The target was an LpdD-like chaperone-like domain-containing protein from Bacillota. Its binding site lay mainly on helices, with adjoining strands and loops, and presented both nonpolar and charged side chains.

Target sequence: MLSATITVGSLPYAVTAAITLCGKDAAVVIGGGEVPHVGAAALALPRPSLKNHGGISATASVLCVTGHKEDLLARAAALRLASRLNTSVLVSVGLHLDHATPDDIVRLQANFERLLDKTETWLLEN

Starting sequence of the 63-residue minibinder: GEEDADYSEEDQIYFAWMRLAFRILEKAFGDDDDDEDERFREARREFLAFMKSEQGREFFRQQ

Modelled complex:
């Protein structure tokens, strides 16, 4: 199985995606901040779009660790990647910074968004 | 009302992460809202309420 690692930013705002291809399907583990972990996971499956004739959408199933906030991020990333790739995608997300200020969070969020763009591009090319 | 809501700092940070998640979905799907899961539909309603509140407007103005 082909795999790659992509990192955006530097500590303590670095976010990393570990990507594994399982045939056409993908598993993506995203961790970042000072304590990367598994906060939530989502499995998205592609489907025909209900609104855009000929377009591709996705449906997701989500698991969240109690007390973690990453369920919305894992879900959003999995839905986006599965629809763009027209394949099944599993995404795990865990991001943590101790005593984060609002500015710290903005930096971590910007890095996460850039990482998702790079992950999508890599998956589309491989 | 929504203008009188008293959100903790922890709640406000959580809503900042929700904004990112919903922006990702908007970029991917536009207005195609097919959230059949009540949990995520409720989260979207709570996020929109925060955005309308005075605290929410002030919080995001400072970013």
């Amino acid at each position: 199985m082909l795999s790659a690692t992509i990192t955006v930013g530097s500590l303590p705002y670095a976010v990393t995606a570990a990507i594994t291809l399982c045939g056409k399907d993908a598993a993506v583990v995203i961790g970042g901040g000072e304590v990367p972990h598994v906060g939530a996971a989502a499995l998205a499956l592609p489907r025909p779009s209900l609104k855009n004739h000929g377009g591709i959408s996705a449906t997701a199933s989500v698991l969240c660790v109690t007390g973690h906030k990453e369920d919305l991020l894992a879900r959003a990333a999995a839905l986006r990647l599965a629809s763009r790739l027209n394949t099944s995608v599993l995404v795990s997300v865990g991001l943590h910074l101790d005593h984060a200020t609002p500015d710290d969070i903005v930096r971590l969020q910007a890095n996460f968004e850039r990482l998702l763009d790079k992950t999508e591009t890599w998956l589309l090319e491989n | 009302g929504e203008e009188d809501a008293d959100y903790s700092e922890e709640d406000q940070i959580y809503f900042a992460w929700m904004r990112l998640a919903f922006r990702i979905l908007e970029k991917a799907f536009g207005d195609d809202d097919d959230d059949e899961d009540e949990r995520f539909r409720e989260a979207r309603r709570e996020f929109l309420a925060f955005m309308k509140s005075e605290q929410g407007r002030e919080f995001f103005r400072q970013q």

All structures and outcomes here were computed by a predictive model, and real binding may differ. The binder laid its first helix along the site, with further contacts from the following loop and second helix. Each candidate carried substitutions in the binder and was compared with the reference, the best design up to that point.

The first candidate, I24D, altered a first-helix isoleucine that rested against target Ala76, Arg80, Phe112 and Leu116. It was predicted to be severely damaging, and no reliable bound arrangement emerged. Burying a carboxylate strips it of water, a cost that these mostly nonpolar surroundings probably could not repay.

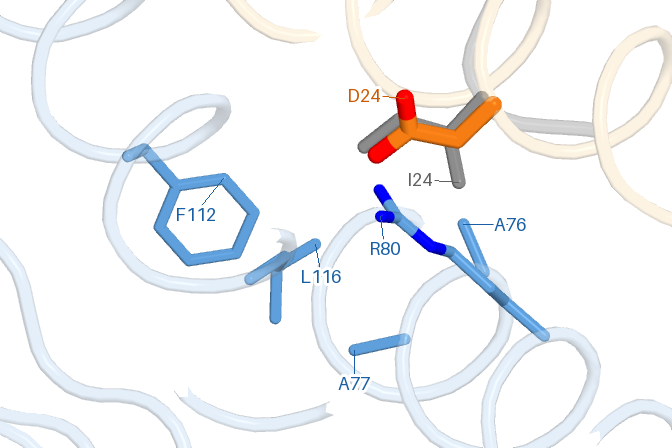
I24D is shown with the old side chain in gray, the new one in orange, and target Ala76, Arg80, Phe112 and Leu116 in blue. The close-ups each come from a single predicted structure, whose polar contacts are dashed; only those that persist from model to model count as bonds in the text.

D31L replaced a loop aspartate that had no consistent contact with the target. The prediction was strongly damaging, and the binder could not be placed with confidence. Lost contacts did not explain this, although aspartate may have helped shape the loop.

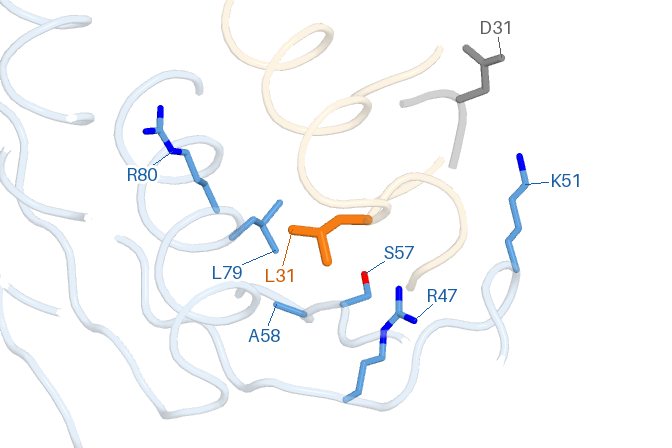
D31L is overlaid on the reference pose near target Arg47, Lys51, Ser57 and Leu79.

W17N+I24V shortened binder Ile24 and replaced Trp17, which touched target Lys69, Leu73, Leu95, Ile105, Leu108 and Gln109. The pair was predicted to be severely damaging, leaving the complex uncertain. Small, polar asparagine presumably could not cover the surface that the indole ring had, but this candidate alone could not separate the two effects.

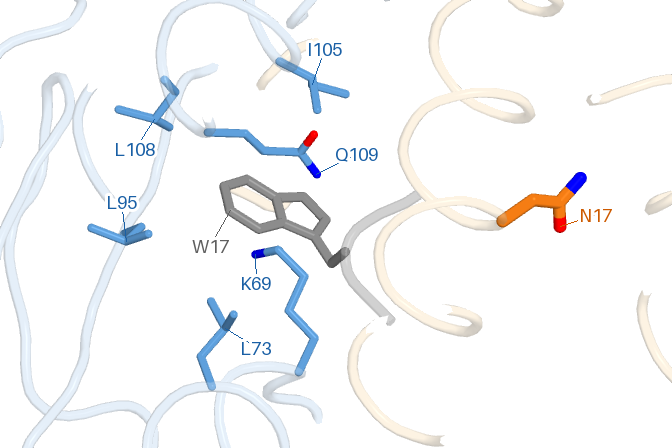
W17N is overlaid on the reference pose among target Leu73, Leu95, Ile105 and Leu108.

Binder Leu20, which lay against target Leu73, Gln109 and Glu113, was changed in L20V. This was predicted to be damaging. Valine kept the same partners, while binder Tyr14 shifted from target Lys69 to His68 and Leu72. The contacts offered no clear cause, but valine's shorter reach and lower helix propensity may have mattered.

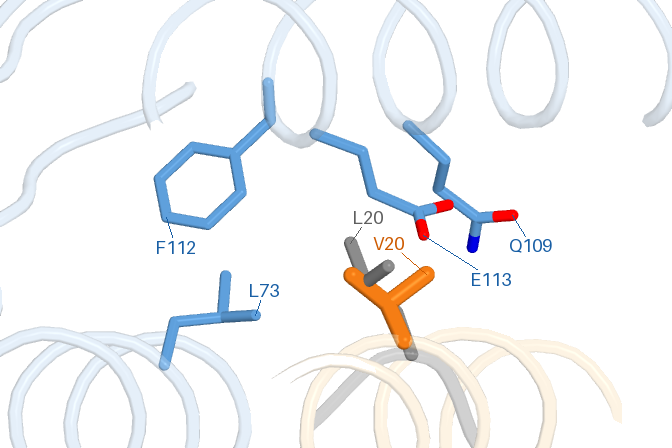
L20V appears with target Leu73, Gln109, Phe112 and Glu113.

R23E+A28L changed binder Arg23, which formed a salt bridge with target Glu113, and binder Ala28, which touched target Arg80. Together they were predicted to be highly damaging. The new glutamate put negative charge beside Glu113, the leucine reached target Leu79, Arg80 and Arg84, and binder Ile24 lost target Phe112 and Leu116. Repulsion, added bulk or both may have displaced the helix.

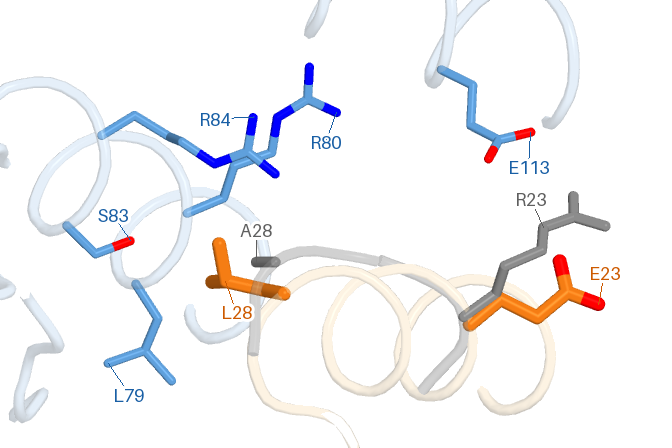
R23E+A28L appears with target Leu79, Arg80, Arg84 and Glu113.

I24V was then made alone, trimming the side chain that met target Ala76, Arg80, Phe112 and Leu116. The predicted effect was damaging. Valine lost Phe112, which binder Leu20 now touched, and probably filled the space less well. The penalty was milder than for W17N+I24V, suggesting that losing the tryptophan had done harm of its own.

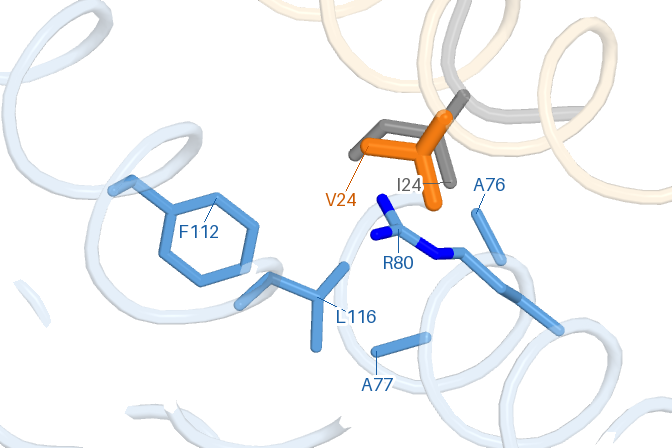
I24V is shown among target Ala76, Arg80, Phe112 and Leu116.

In L20T+R23Y, the binder exchanged both the leucine beside target Leu73, Gln109 and Glu113 and the arginine paired with Glu113. This combination was predicted to be severely damaging. Threonine no longer reached Gln109, and tyrosine leaned on Glu113 without a salt bridge. Either loss could have contributed.

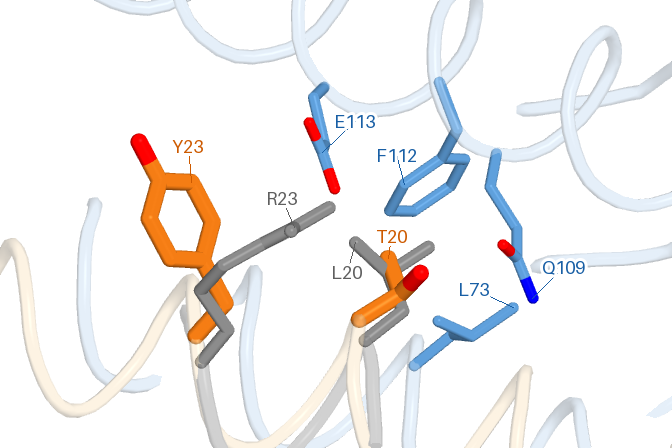
L20T+R23Y is shown beside target Leu73, Gln109, Phe112 and Glu113.

D34F put an aromatic ring in place of a loop aspartate that formed a salt bridge with target Arg47. It was predicted to be advantageous and became the reference. Phenylalanine only grazed target Arg47, Ser57, Ala58, Arg75 and Leu79. However, binder Asp33 took over the Arg47 bridge and hydrogen-bonded to target Ser49, while binder Asp32 moved its packing from target Lys51 to Asn52. The benefit therefore probably came more from a rearranged loop than from the ring's own contacts.

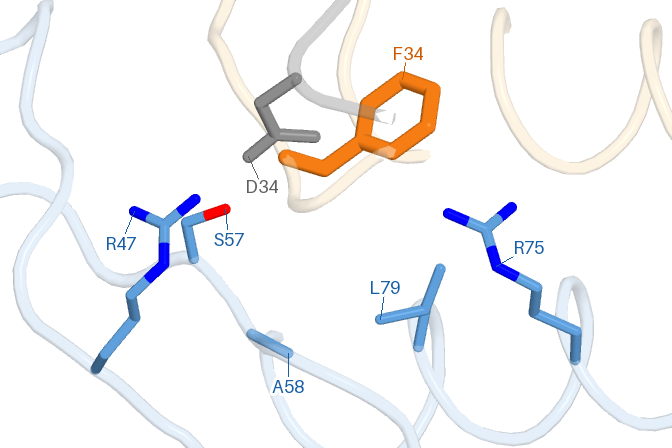
D34F is shown near target Arg47, Ser57, Arg75 and Leu79, with the old binder overlaid on the new pose.

F29Y added a hydroxyl to the first-helix ring that sat against target Leu79, Arg80 and Ser83. The change was predicted to be strongly damaging. Tyrosine hydrogen-bonded to Ser83 but left Leu79 and Arg80, and binder Asp31 and Asp32 lost their bonds to target Lys51 and Asn52. The new hydrogen bond apparently did not make up for the disturbed packing and loop.

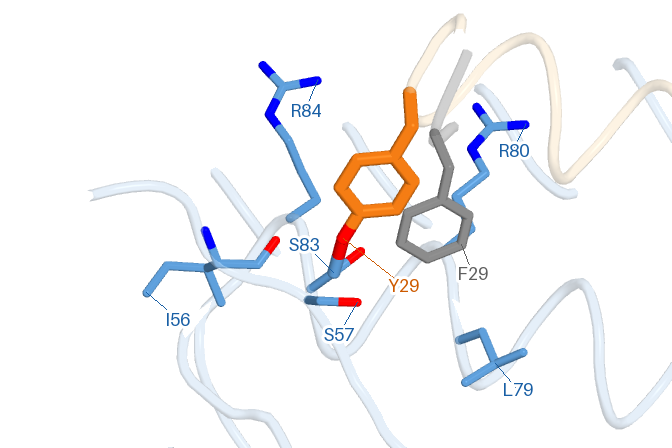
F29Y appears with target Ser57, Leu79, Arg80 and Ser83.

L25A+D33R shortened binder Leu25, which touched target Ala76 and Leu79, and reversed the charge of binder Asp33, which engaged target Arg47, Ser49, Leu50, Lys51 and Ser57. The prediction was severely damaging, with no dependable binding mode. Alanine may have left a cavity and arginine may have repelled Arg47, but neither substitution was tested alone.

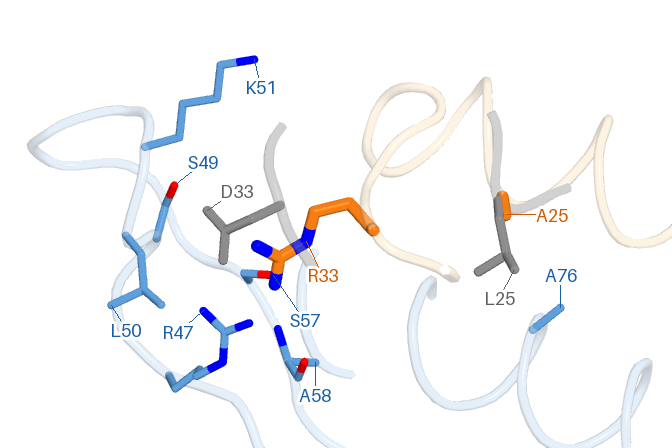
L25A+D33R is overlaid on the reference pose near target Arg47, Ser49, Lys51 and Ala76.

F34W enlarged the loop ring that lightly brushed target Arg47, Leu79 and their neighbors. It was predicted to be tolerated, with no clear change, so the reference kept phenylalanine. Tryptophan settled against Leu79, and binder Phe40 regained contact with target Leu72. Extra aromatic surface here seemed to add little.

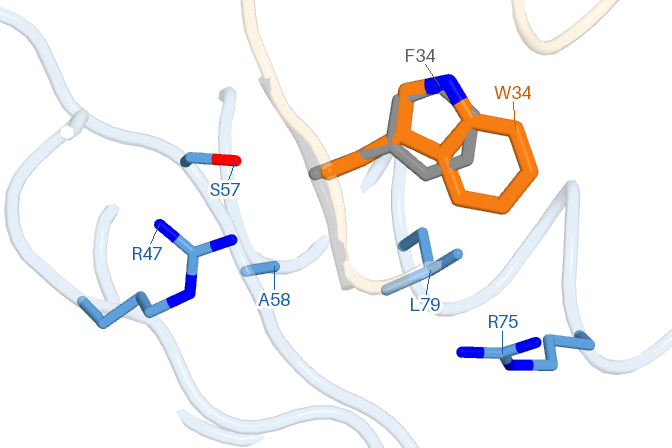
F34W appears with target Arg47, Ser57, Arg75 and Leu79.

R23K substituted lysine for the arginine bridging to target Glu113. This candidate was predicted to be advantageous and was carried forward alongside D34F. Lysine preserved the salt bridge and also packed against Glu113, although binder Asp35 lost a backbone hydrogen bond to target Ala58. Lysine may have offered the same complementary charge with a closer fit.

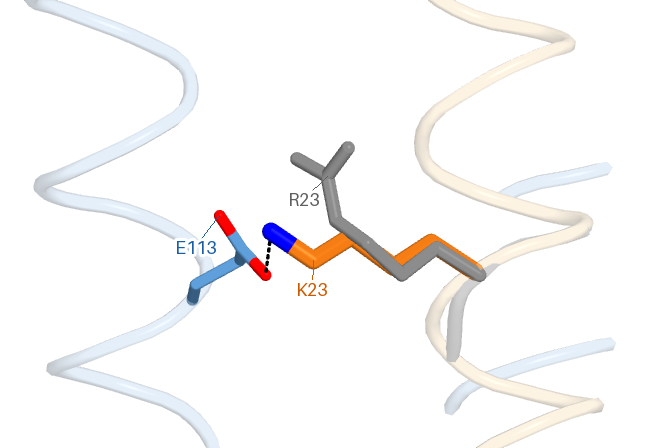
R23K is shown beside target Glu113.

Binder Asp32 hydrogen-bonded to target Ser49 and Asn52, and D32N removed its charge while keeping its shape. The substitution was predicted to be damaging. Asparagine retained both bonds and added one to the backbone of target Ile56, but no longer packed against Asn52. These contacts did not readily explain the result, though a negative charge may have suited the region around target Arg47 and Lys51.

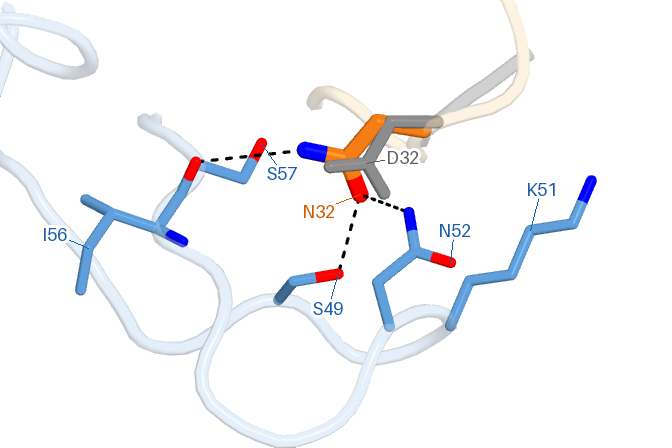
D32N is shown among target Ser49, Lys51, Asn52 and Ile56.

F29V+R39K altered binder Phe29, then resting on target Ser57, Leu79 and Ser83, and binder Arg39 in the second helix, which paired with target Asp71 and touched Leu72. It was predicted to be highly damaging. Lysine kept the salt bridge but lost Leu72, valine merely skimmed the target, and binder Asp32 lost its hydrogen bonds. Reduced packing at either position could have been responsible.

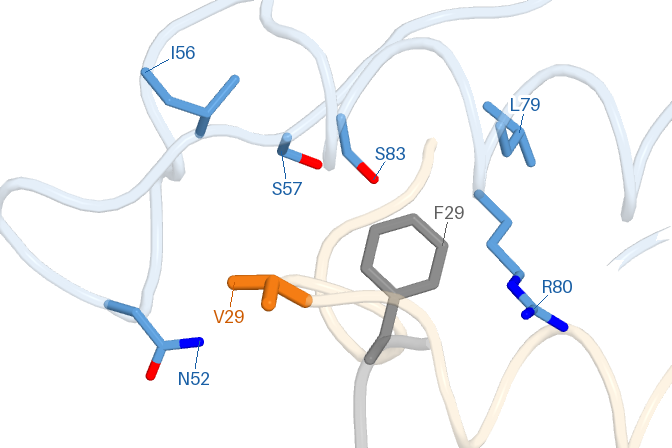
F29V appears with target Asn52, Ile56, Leu79 and Ser83.

K27D reversed the charge of a first-helix lysine that bridged to target Asp117 while lying near the positive target Arg80. It was predicted to be tolerated, essentially neutral, and was not retained. Aspartate lost the bridge and sat near the negative target Glu113, while binder Asp35 recovered its bond to target Ala58. With both charges nearby, this spot probably favored neither sign.

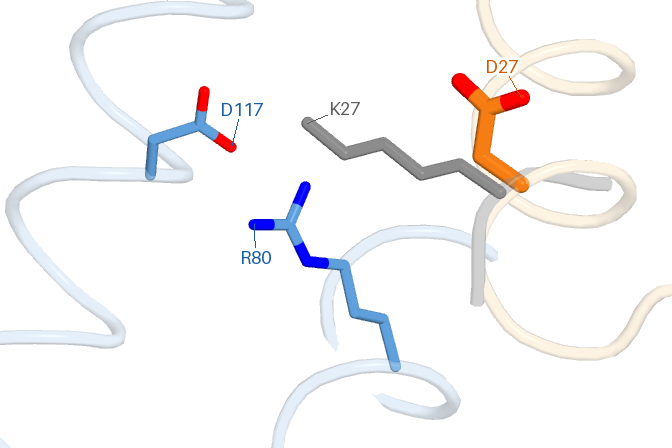
K27D is shown with target Arg80 and Asp117.

In the second helix, F40M replaced a ring that lay against target Arg75. The prediction was that methionine would be tolerated without gain, and the reference stood. The Arg75 contact persisted, suggesting that a flexible nonpolar chain served about as well as an aromatic one.

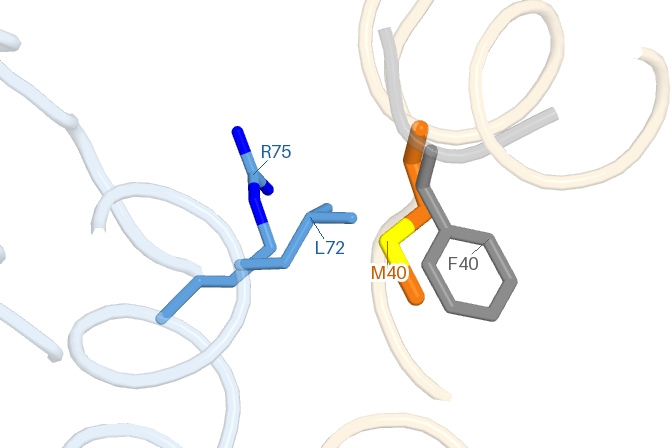
F40M is shown with target Leu72 and Arg75.

F29V by itself removed the ring that met target Ser57, Leu79 and Ser83. It was predicted to be severely damaging. Valine lost Leu79 and made only glancing contacts, while binder Asp33 lost its backbone bond to target Ser57 and binder Asp35 its packing with target Thr59. This substitution was thus sufficient to account for the F29V+R39K result, and phenylalanine probably braced the adjacent loop as well as covering the target.

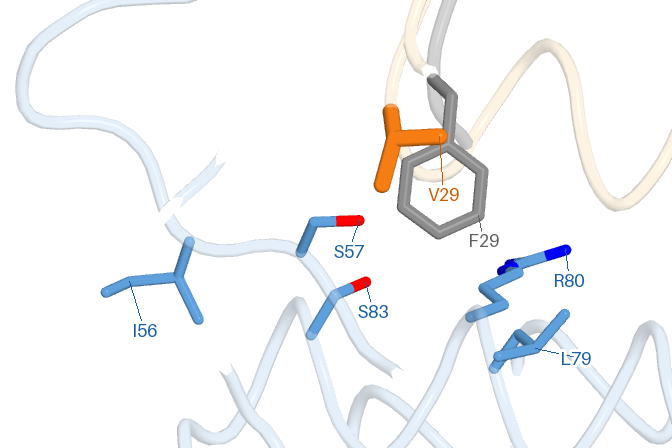
F29V appears with target Ile56, Ser57, Leu79 and Ser83.

L20N+A21L changed neighbors in the first helix: Leu20 touched target Leu73, Gln109, Phe112 and Glu113, and binder Ala21 touched target Leu72 and Leu73. The pair was predicted to be strongly damaging, and no convincing complex was obtained. A buried polar amide, crowding where only a methyl group had been, or both could have caused this.

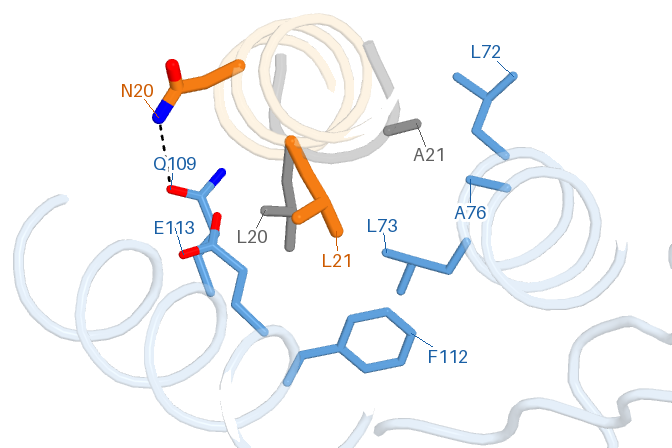
L20N+A21L is overlaid on the reference pose near target Leu72, Leu73, Gln109 and Phe112.

Y14D+Q63I replaced binder Tyr14, which leaned on target Lys69 from the first helix, and the binder's terminal Gln63, which touched target Val106. The combination was predicted to be advantageous and became the reference. Aspartate stayed against Lys69 and added a salt bridge. Isoleucine covered target Pro102 as well as Val106, and binder Gln62 also reached Pro102. Charge pairing and nonpolar packing were both plausible contributors, but their shares could not be separated.

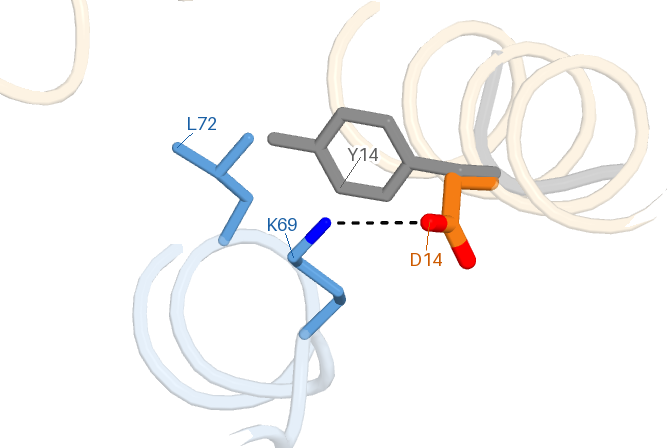
Y14D is shown with target Lys69 and Leu72.

The best design overall carried Y14D+R23K+D34F+Q63I, a set predicted to be strongly advantageous relative to the start.

Final sequence: GEEDADYSEEDQIDFAWMRLAFKILEKAFGDDDFDEDERFREARREFLAFMKSEQGREFFRQI

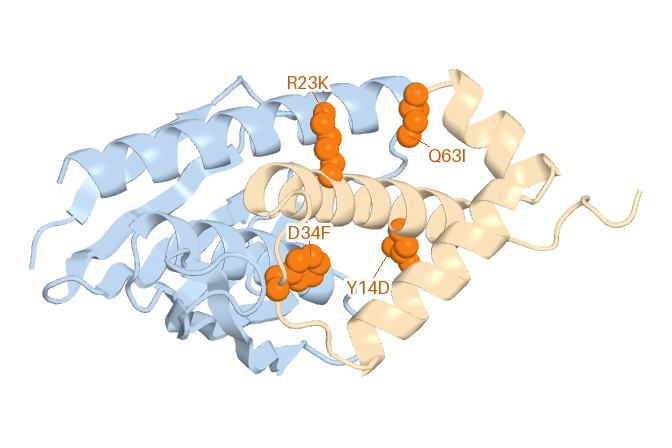
The whole final complex is shown with the target in pale blue, the binder in pale orange and the side chains that differ from the start as orange spheres.

For this target, the predictions favored a binder helix with a closely fitted nonpolar face. It placed Trp17 against target Leu73, Leu95 and Leu108, Leu20 against target Leu73 and Phe112, Ile24 against target Ala76, Phe112 and Leu116, and Phe29 against target Leu79 and Ser83. Smaller or more polar residues at these binder positions were disfavored, even conservative ones. Keeping binder Ala21 and Ala28 small and Leu25 large also appeared prudent, although that evidence came only from paired substitutions.

Around this face, the predictions favored binder Lys23 opposite target Glu113, and a loop that presented its Asp32 and Asp33 to target Arg47, Ser49 and Asn52, followed by an aromatic residue at binder position 34. Binder Asp14 near target Lys69 and binder Ile63 near target Pro102 and Val106 were favored as a pair, while binder positions 27 and 40 allowed some freedom. The changes the predictions argued against were burying charge in the nonpolar face, trading its packing for a hydrogen bond, and replacing the binder's aspartates at positions 31 to 33.